Client: How does an antibody grip a site that mixes aromatic rings with amides, histidines and acidic groups? That is the surface presented by this SCP domain-containing protein from Mycobacterium.

The target sequence is: MLLGAPAVASEEPDQPLLDLINQQRAQAQPPCAPLHQNLQLQAAADQHAHDLATNGWRDNHIGSDGSTPFQRIDATGYRWKAAAENQAQNYSDQAVVTWWMNSPGHQANMLNCRYTDAGTASVSNSDGIYAVAVFAAPG

The starting antibody Fv is: VH: EVTLKESGPALVKPTQTLTLTCTFSGFSLSNSDADLGWIRQPPGKALEWLANIYENDQTLYNPSLKNRLTISKDTSKNQVVLTMTNMDPVDTATYYCARHGQSGIDVWGQGTMVTVSS VL: DIQMTQSPSSLSASVGDRVTITCLASEDIKNLLAWYQQKPGKAPKLLIYAALLLKSGVPSRFSGSGSGTDYTLTISSLQPEDFATYYCQQNKNGLITFGGGTKVEIK

Here is the predicted structure of the unmutated complex.
Amino acid sequence: MLLGAPAVASEEPDQPLLDLINQQRAQAQPPCAPLHQNLQLQAAADQHAHDLATNGWRDNHIGSDGSTPFQRIDATGYRWKAAAENQAQNYSDQAVVTWWMNSPGHQANMLNCRYTDAGTASVSNSDGIYAVAVFAAPG
Amino acid sequence: EVTLKESGPALVKPTQTLTLTCTFSGFSLSNSDADLGWIRQPPGKALEWLANIYENDQTLYNPSLKNRLTISKDTSKNQVVLTMTNMDPVDTATYYCARHGQSGIDVWGQGTMVTVSS
Amino acid sequence: DIQMTQSPSSLSASVGDRVTITCLASEDIKNLLAWYQQKPGKAPKLLIYAALLLKSGVPSRFSGSGSGTDYTLTISSLQPEDFATYYCQQNKNGLITFGGGTKVEIK
């Protein structure tokens, strides 16, 4: 049996984190409209997910540069009237969404029908994935 | 470094109300996505969850004890407070303050022993 | 209310042995399960979260497995410092329950 480089998990891109979030929103009581992918919010999510994966997990949503979730959104130029961020460290996007749905604060962000836009990121390292979802309503 | 410290009486008489305070160091409740709670352990027995308070100020209580428990936050003092009414000798236990991270309960206080006797 | 049945309640084993501890949940808890180690007089210490994931700094001889209602903690080669009581804990819907504990004694 030939073993070369460490096995890279085959990432079939058939259930991105945003799609899993929108499945939960559709099943909610009452249901929420699906969140629309927004590239500025995705840039904010990407920045924070990479920061967590590179510089270590932080519980408080503060970036290694001292930035808050709202400052990261503002830096993209996205104008918002309401926003929130979920973050997680886990082994898959499905496990992340399962955990968020069983954590009251994280669930409230996912199922807030006021949000219309989102950006998501999942970044892997040897310890698993670091997932970030940024939710917003435009201003 | 994040630390938790429990404070309150070591001895309580039956029927009295117990008030325990957990003081946090190394992070601020006003800027945290942390979920916080209390767990107890009677001498020689299993762990028993009591209550949690979440970042969004929702509370959850152990259903078997919920009529006796109240949990609250005081962000100006960086504290979480547990109140338990109508104490009984069976409530004698070590009481732990705990922080719930996304990875489970990742920070525990040292615990404080509360004895309920006349 | 989700009940966690942990077995065995105690065991004795020799250094180097493989030790297995099980928890059965009264319903599917979707891998929302953690394992803790508690030494006498100390607060518990998190070992495993999300049923499968090792907390940073925990020795690799500890592993978690299982799904649905059936979960297992394994110590692949027992060491003298592994004398402790172990607890499983579920957090489905936020209503936390612990298993009854397993006391591991070193022969």
């Amino acid at each position: 049996m030939l073993l070369g480089a460490p096995a890279v998990a085959s990432e079939e891109p058939d259930q991105p984190l945003l799609d899993l979030i929108n499945q939960q929103r559709a099943q909610a009581q009452p249901p929420c409209a699906p969140l629309h992918q927004n590239l500025q919010l995705q840039a904010a999510a990407d920045q924070h997910a990479h920061d967590l994966a590179t510089n270590g997990w932080r519980d408080n949503h503060i970036g290694s540069d001292g930035s808050t979730p709202f400052q990261r959104i503002d830096a993209t130029g996205y104008r918002w009237k309401a926003a929130a961020e979920n973050q997680a460290q886990n082994y898959s996007d499905q496990a992340v969404v399962t955990w968020w749905m069983n954590s009251p604060g994280h669930q409230a962000n996912m199922l807030n029908c006021r949000y219309t836009d989102a950006g998501t990121a999942s970044v892997s390292n040897s310890d698993g994935i670091y997932a970030v979802a940024v939710f917003a309503a435009p201003g | 470094e994040v630390t938790l410290k429990e404070s309150g009486p070591a001895l309580v008489k039956p029927t009295q109300t117990l008030t325990l305070t957990c003081t946090f160091s190394g992070f601020s409740l006003s800027n945290s996505d942390a979920d916080l709670g209390w767990i107890r352990q009677p001498p020689g027995k299993a762990l028993e969850w009591l209550a949690n308070i979440y970042e969004n100020d929702q509370t959850l209580y152990n259903p078997s004890l919920k009529n006796r428990l109240t949990i609250s936050k005081d962000t100006s003092k960086n504290q979480v407070v547990l109140t338990m009414t109508n104490m009984d000798p069976v409530d004698t236990a070590t009481y732990y303050c705990a922080r719930h991270g996304q990875s489970g309960i990742d920070v525990w206080g040292q615990g404080t022993m509360v004895t309920v006797s006349s | 209310d989700i009940q966690m049945t942990q077995s065995p309640s105690s065991l004795s084993a020799s250094v180097g042995d493989r030790v297995t501890i099980t928890c059965l949940a009264s319903e599917d808890i979707k891998n929302l399960l953690a394992w803790y180690q508690q030494k006498p007089g100390k607060a518990p210490k998190l070992l495993i979260y999300a049923a499968l994931l090792l907390k940073s700094g925990v020795p690799s001889r500890f592993s978690g497995s299982g799904s649905g209602t059936d979960y297992t903690l394994t110590i692949s080669s027992l060491q003298p410092e592994d004398f402790a009581t172990y607890y499983c804990q579920q957090n489905k819907n936020g209503l936390i329950t612990f298993g009854g504990g397993t006391k591991v004694e070193i022969k």

Consultant: It has to cover the rings while supplying partners for the polar groups that it takes away from water. All the structures and binding effects here are computed with a model, not measured. Residues are numbered sequentially along each chain, without an antibody numbering scheme.

At the start, the light-chain loops lie over target N90, Y91, T98, W99 and N102. The heavy-chain loops also reach target W99, along with W57, D59, H61, P104 and H106. Each variant is compared with the reference, meaning the best design up to that point.

Client: What does light-chain A50S do?

Consultant: Predicted affinity is much higher. The alanine in CDR-L2 rests against target Y91, and serine keeps that contact while adding a hydrogen bond to target N90. Its hydroxyl probably gives the amide a partner without crowding the neighboring ring. This variant becomes the reference.

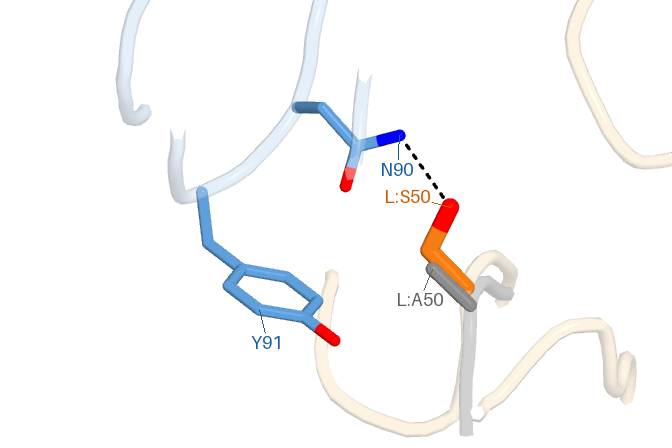
Light-chain A50S beside target N90 and Y91, with the old side chain in gray, the new one in orange and target residues in blue. Throughout, dashed lines are the polar contacts of just the one model drawn; the discussion ignores those that don't recur across predictions.

Client: And serine nearby, with light-chain L52S?

Consultant: Computed binding goes down sharply. In the reference, this CDR-L2 leucine lies against target Y91. The variant cannot be placed reliably on the target, so its contacts are unknown, but a small polar side chain plausibly covers the ring poorly. The leucine stays.

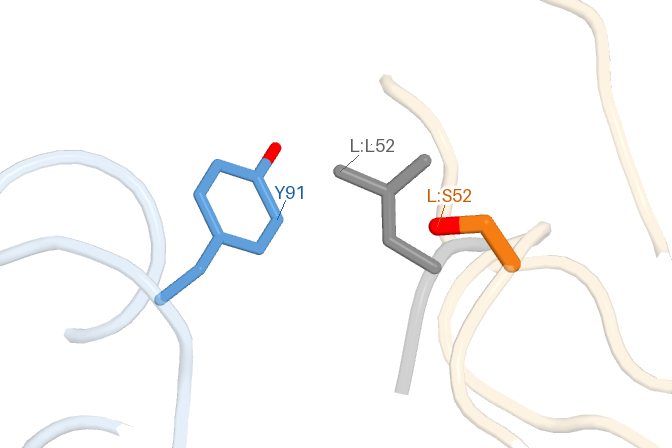
Light-chain L52S, shown with target Y91.

Client: What about the pair light-chain L52S/G94S?

Consultant: It is expected to be a far weaker binder. Besides replacing the leucine beside target Y91, it changes a CDR-L3 glycine that only grazes target N102. Again, no dependable complex emerges. Light-chain L52S gives a large predicted loss on its own, so this says little about the glycine. Neither edit is kept.

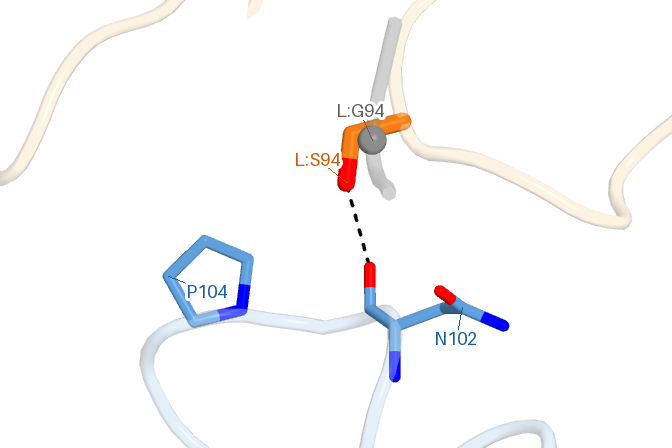
The light-chain G94S edit, with target N102 and P104.

Client: How does heavy-chain Y54M with light-chain K30Y fare?

Consultant: The combination is predicted to be very harmful. In the reference, the CDR-H2 tyrosine sits against target P104, and the CDR-L1 lysine against target T98. Methionine lacks the flat face that often suits a proline, while tyrosine may be awkward where a flexible lysine fits. The variant's placement is uncertain, however, and either edit could be responsible. The reference stands.

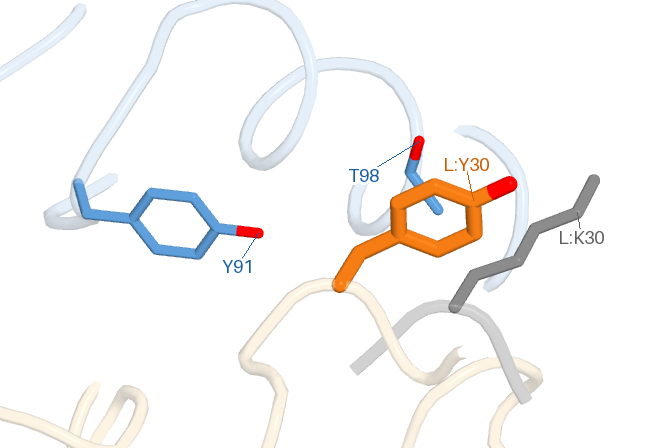
Light-chain K30Y near target Y91 and T98.

Client: What happens with heavy-chain E55W and light-chain N91S?

Consultant: This variant is predicted to bind more tightly. The CDR-H2 glutamate has no consistent target contact, whereas tryptophan lies against target G105 and hydrogen-bonds to its backbone. Glycine leaves the helix backbone accessible, which may suit a broad ring carrying an NH donor. In CDR-L3, asparagine and serine both merely brush target N102. The contacts point toward the tryptophan, but no variant separates the edits. Both enter the reference.

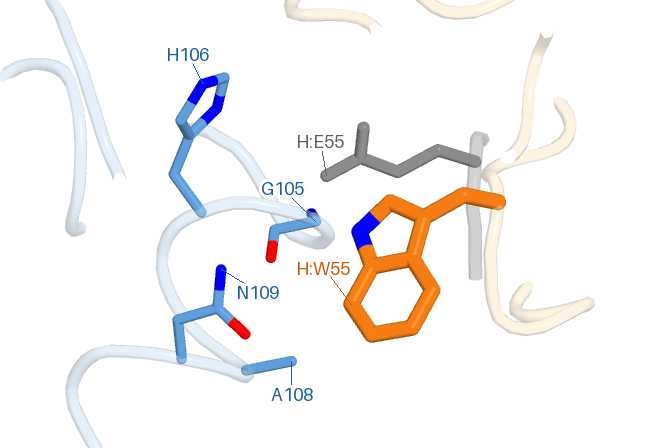
Heavy-chain E55W alongside target G105, H106, A108 and N109.

Client: Suppose heavy-chain Q102D is combined with light-chain S50A?

Consultant: Predicted affinity is lower. The CDR-H3 glutamine contacts target W57, Q89 and W99 and hydrogen-bonds to the Q89 backbone. Aspartate keeps only W57 among these, though it forms hydrogen bonds to target Q87 and H106. Meanwhile, the light-chain alanine loses the bond to target N90 and hardly reaches Y91. That fits the earlier preference for serine, but leaves the aspartate's own effect unresolved. Both edits are set aside.

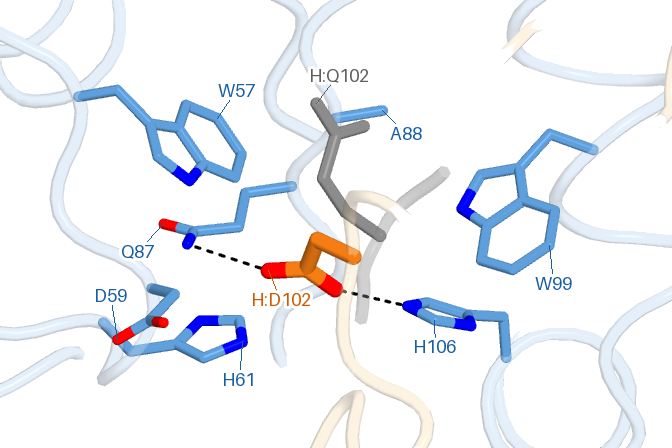
Heavy-chain Q102D among target W57, D59, H61, Q87, W99 and H106.

Client: What comes of light-chain L32F/Y49W?

Consultant: Computed binding goes down a long way. Phenylalanine touches target T98, W99 and N102, just as the CDR-L1 leucine does, and the framework tryptophan skims target Q89 like the tyrosine before it.

The differences lie elsewhere. Heavy-chain W55 loses its hydrogen bond to target G105, light-chain K30 leaves target T98, and light-chain G94 loses a backbone bond to target N102. New bonds join heavy-chain S32 to target D59 and light-chain S91 to target N102. The larger rings may shift how the whole antibody sits, and neither is kept.

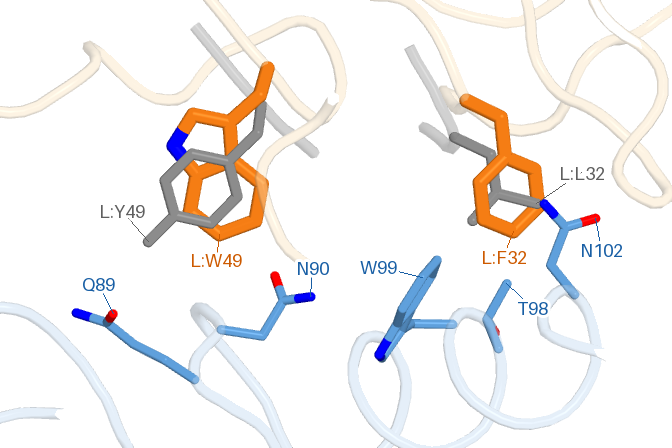
Light-chain L32F/Y49W with target Q89, N90, T98, W99 and N102.

Client: And light-chain K30G/L53I?

Consultant: That is expected to be a weaker binder. Glycine gives up most of the lysine's contact with target T98. In CDR-L2, leucine spans target N90 and Y91, while isoleucine, which branches closer to the backbone, reaches only N90. Light-chain N31 gains contact with target Y91, apparently without making up the difference. Either loss could matter, and the reference is unchanged.

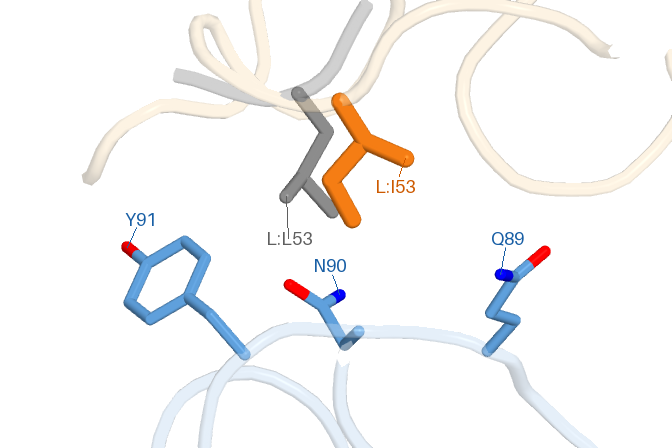
Light-chain L53I next to target Q89, N90 and Y91.

Client: What is the effect of heavy-chain Y54F/S103P?

Consultant: The pair is predicted to be harmless, with no clear gain. Phenylalanine keeps the tyrosine's contact with target P104, suggesting that the hydroxyl is dispensable. In CDR-H3, proline settles against target W99, which serine scarcely reaches, and heavy-chain R99 adds close contact with target D59. However, heavy-chain Q102 stops resting against target Q89 and W99, and trades its bond to the Q89 backbone for another to that residue. These changes may cancel. The reference stays as it is.

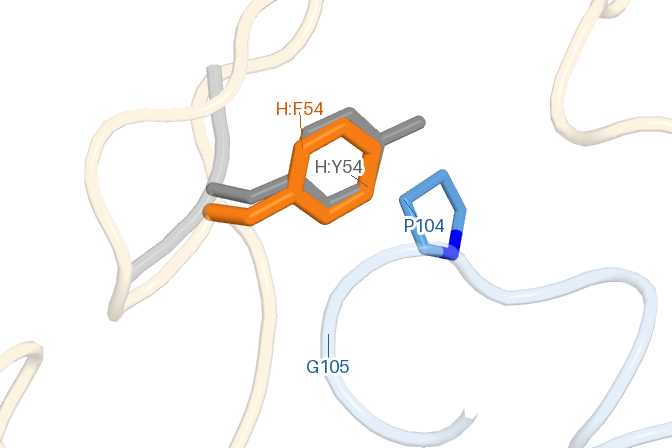
Heavy-chain Y54F beside target P104 and G105.

Client: How about light-chain S50E?

Consultant: It is predicted to bind more weakly. Glutamate still hydrogen-bonds to target N90 and also lies along it, but the contact with target Y91 disappears. Bonding to N90 therefore seems insufficient by itself. Serine probably suits this spot because it serves both target residues without bringing a long, charged side chain into the interface, and it remains.

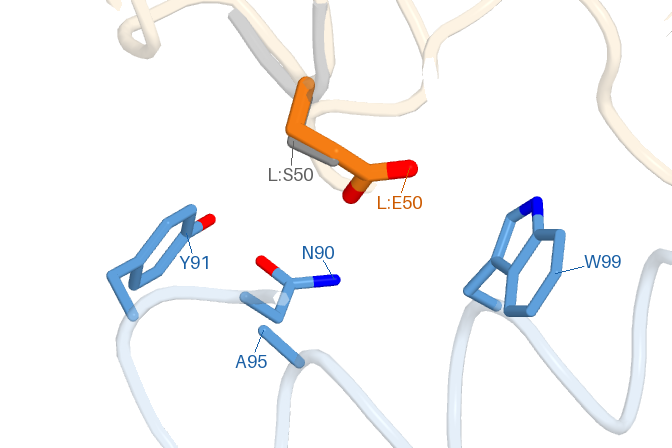
Light-chain S50E with target N90, Y91, A95 and W99.

Client: What if heavy-chain S103P comes with light-chain L52V?

Consultant: Computed binding goes up. Proline again meets target W99, and valine preserves the leucine's nonpolar contact with target Y91. Elsewhere, the heavy-chain G26 backbone hydrogen-bonds to target N60, heavy-chain Y54 reaches target G105, and heavy-chain R99 bonds to the backbone of target D59. Heavy-chain Q102 gives up its contacts with target Q89 and W99.

The proline may stiffen its loop, and the smaller valine may ease the fit. Neither appears alone, and the earlier proline pairing is neutral, so the credit belongs to the pair. This is the new reference.

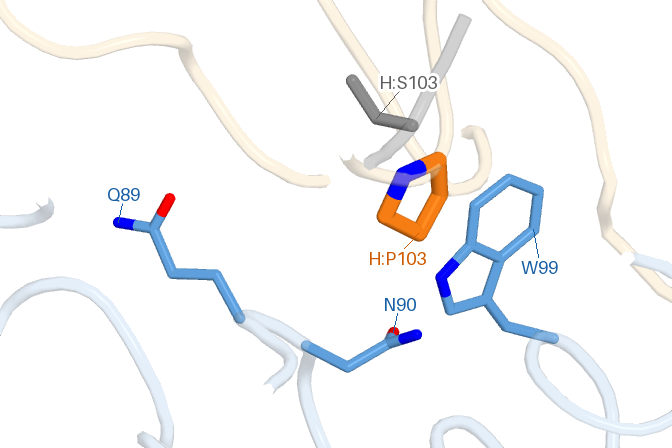
Heavy-chain S103P near target Q89, N90 and W99.

Client: Where does light-chain L32R/N93D lead?

Consultant: Predicted affinity is far lower. The reference leucine nestles among target T98, W99 and N102, while the CDR-L3 asparagine bonds to target N102 through its backbone. No trustworthy arrangement is found for the variant. Burying charges beside this uncharged patch could be costly, but the edits cannot be judged separately. Both are dropped.

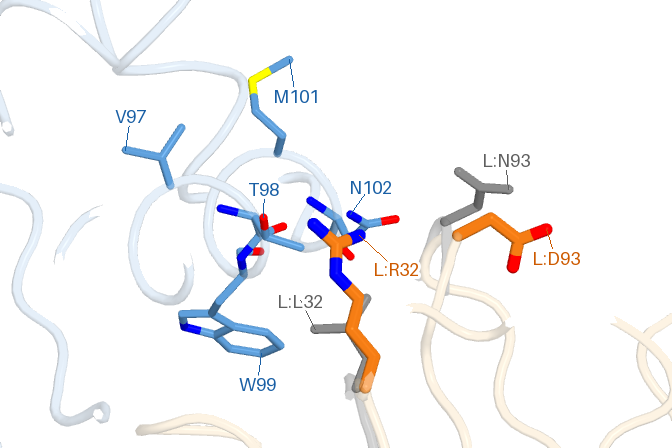
Light-chain L32R/N93D overlaid on the earlier design's pose, with target V97, T98, W99, M101 and N102.

Client: And heavy-chain R99G with light-chain L32F?

Consultant: Together they are predicted to be severely harmful. Glycine removes the CDR-H3 arginine that forms a salt bridge with target D59 and bonds to its backbone. Phenylalanine again enlarges the side chain facing target T98, W99 and N102. The resulting complex is too uncertain to interpret. Lost charge pairing and crowding are both plausible causes, and the reference holds.

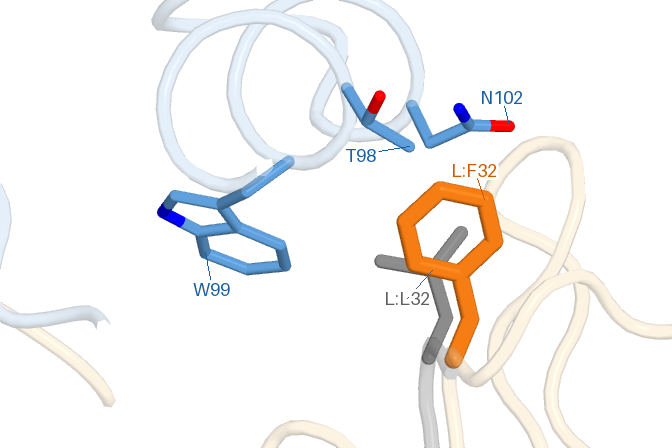
Light-chain L32F superimposed on the earlier design's pose, beside target T98, W99 and N102.

Client: What does heavy-chain H100D change?

Consultant: Computed binding stays about level. This CDR-H3 histidine leans on target W99 in the reference, while aspartate makes only glancing contact. That particular contact seems to contribute little, perhaps because heavy-chain P103 and light-chain L32 also cover the tryptophan. The histidine is retained.

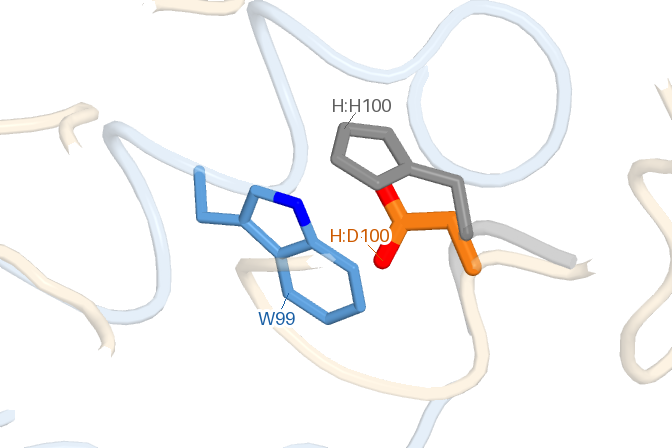
Heavy-chain H100D, shown with target W99.

Client: How does light-chain L32G/Y49W compare?

Consultant: It is predicted to bind much more weakly. Glycine sustains none of the leucine's contacts with target T98, W99 and N102. The framework tyrosine, which in this reference touches and hydrogen-bonds to target Q89, gives way to a tryptophan that touches Q89 and N90 without that bond. Heavy-chain contacts suffer too: G26 loses its bond to target N60, R99 its bond to the target D59 backbone, and H100 its contact with target W99.

A gap left by the leucine could unsettle the interface, although the tryptophan, present in both variants that alter the framework, may also be at fault. Neither edit is carried forward.

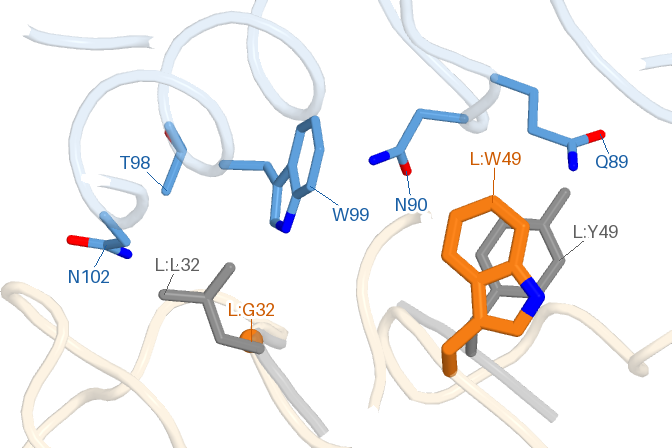
Light-chain L32G/Y49W amid target Q89, N90, T98, W99 and N102.

Client: Which design comes out best overall?

Consultant: The one carrying heavy-chain E55W/S103P and light-chain A50S/L52V/N91S. Its predicted affinity is far higher than that of the start, and its interface is modelled with confidence.

Its sequence is: VH: EVTLKESGPALVKPTQTLTLTCTFSGFSLSNSDADLGWIRQPPGKALEWLANIYWNDQTLYNPSLKNRLTISKDTSKNQVVLTMTNMDPVDTATYYCARHGQPGIDVWGQGTMVTVSS VL: DIQMTQSPSSLSASVGDRVTITCLASEDIKNLLAWYQQKPGKAPKLLIYSAVLLKSGVPSRFSGSGSGTDYTLTISSLQPEDFATYYCQQSKNGLITFGGGTKVEIK

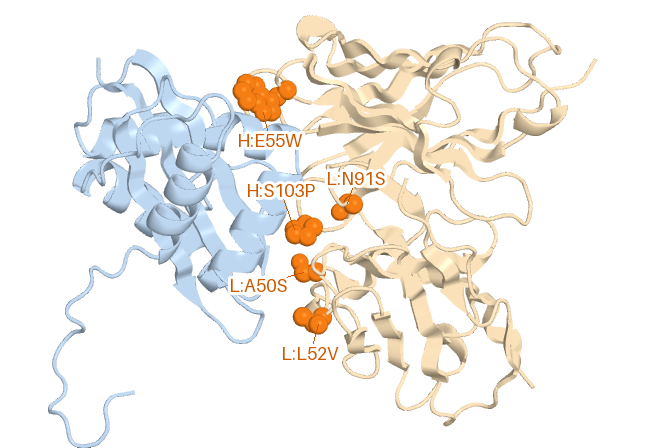
The whole final complex, with the target in pale blue, the binder in pale orange and side chains that differ from the start as orange spheres.

Client: So what does this target want from a binder?

Consultant: Around target N90 and Y91, the predictions favor a small hydrogen-bonding serine at light-chain 50 and a nonpolar valine or leucine at light-chain 52. These are the clearest preferences, because single edits support them.

The rest comes from paired edits and modelled contacts. Target T98, W99 and N102 appear to suit a medium-sized aliphatic residue, light-chain L32, with light-chain K30 and heavy-chain P103 nearby. Target P104 and G105 appear to suit aromatic rings at heavy-chain 54 and 55. Light-chain Y49 partners target Q89, and light-chain L53 spans N90 and Y91. On the heavy-chain side, R99 supplies a positive charge for target D59, Q102 meets target W57, and D33, which is never varied, hydrogen-bonds to target H61 and H106. Heavy-chain 100 looks more tolerant.

The predictions argue against serine at light-chain 52, and against alanine or glutamate at light-chain 50. They also disfavor combinations that enlarge, charge or remove the side chain of light-chain L32, put tryptophan at light-chain 49, or take away the heavy-chain Y54 ring or R99 charge. Overall, they favor snug cover for the target's rings, with hydrogen bonds added where that cover is preserved.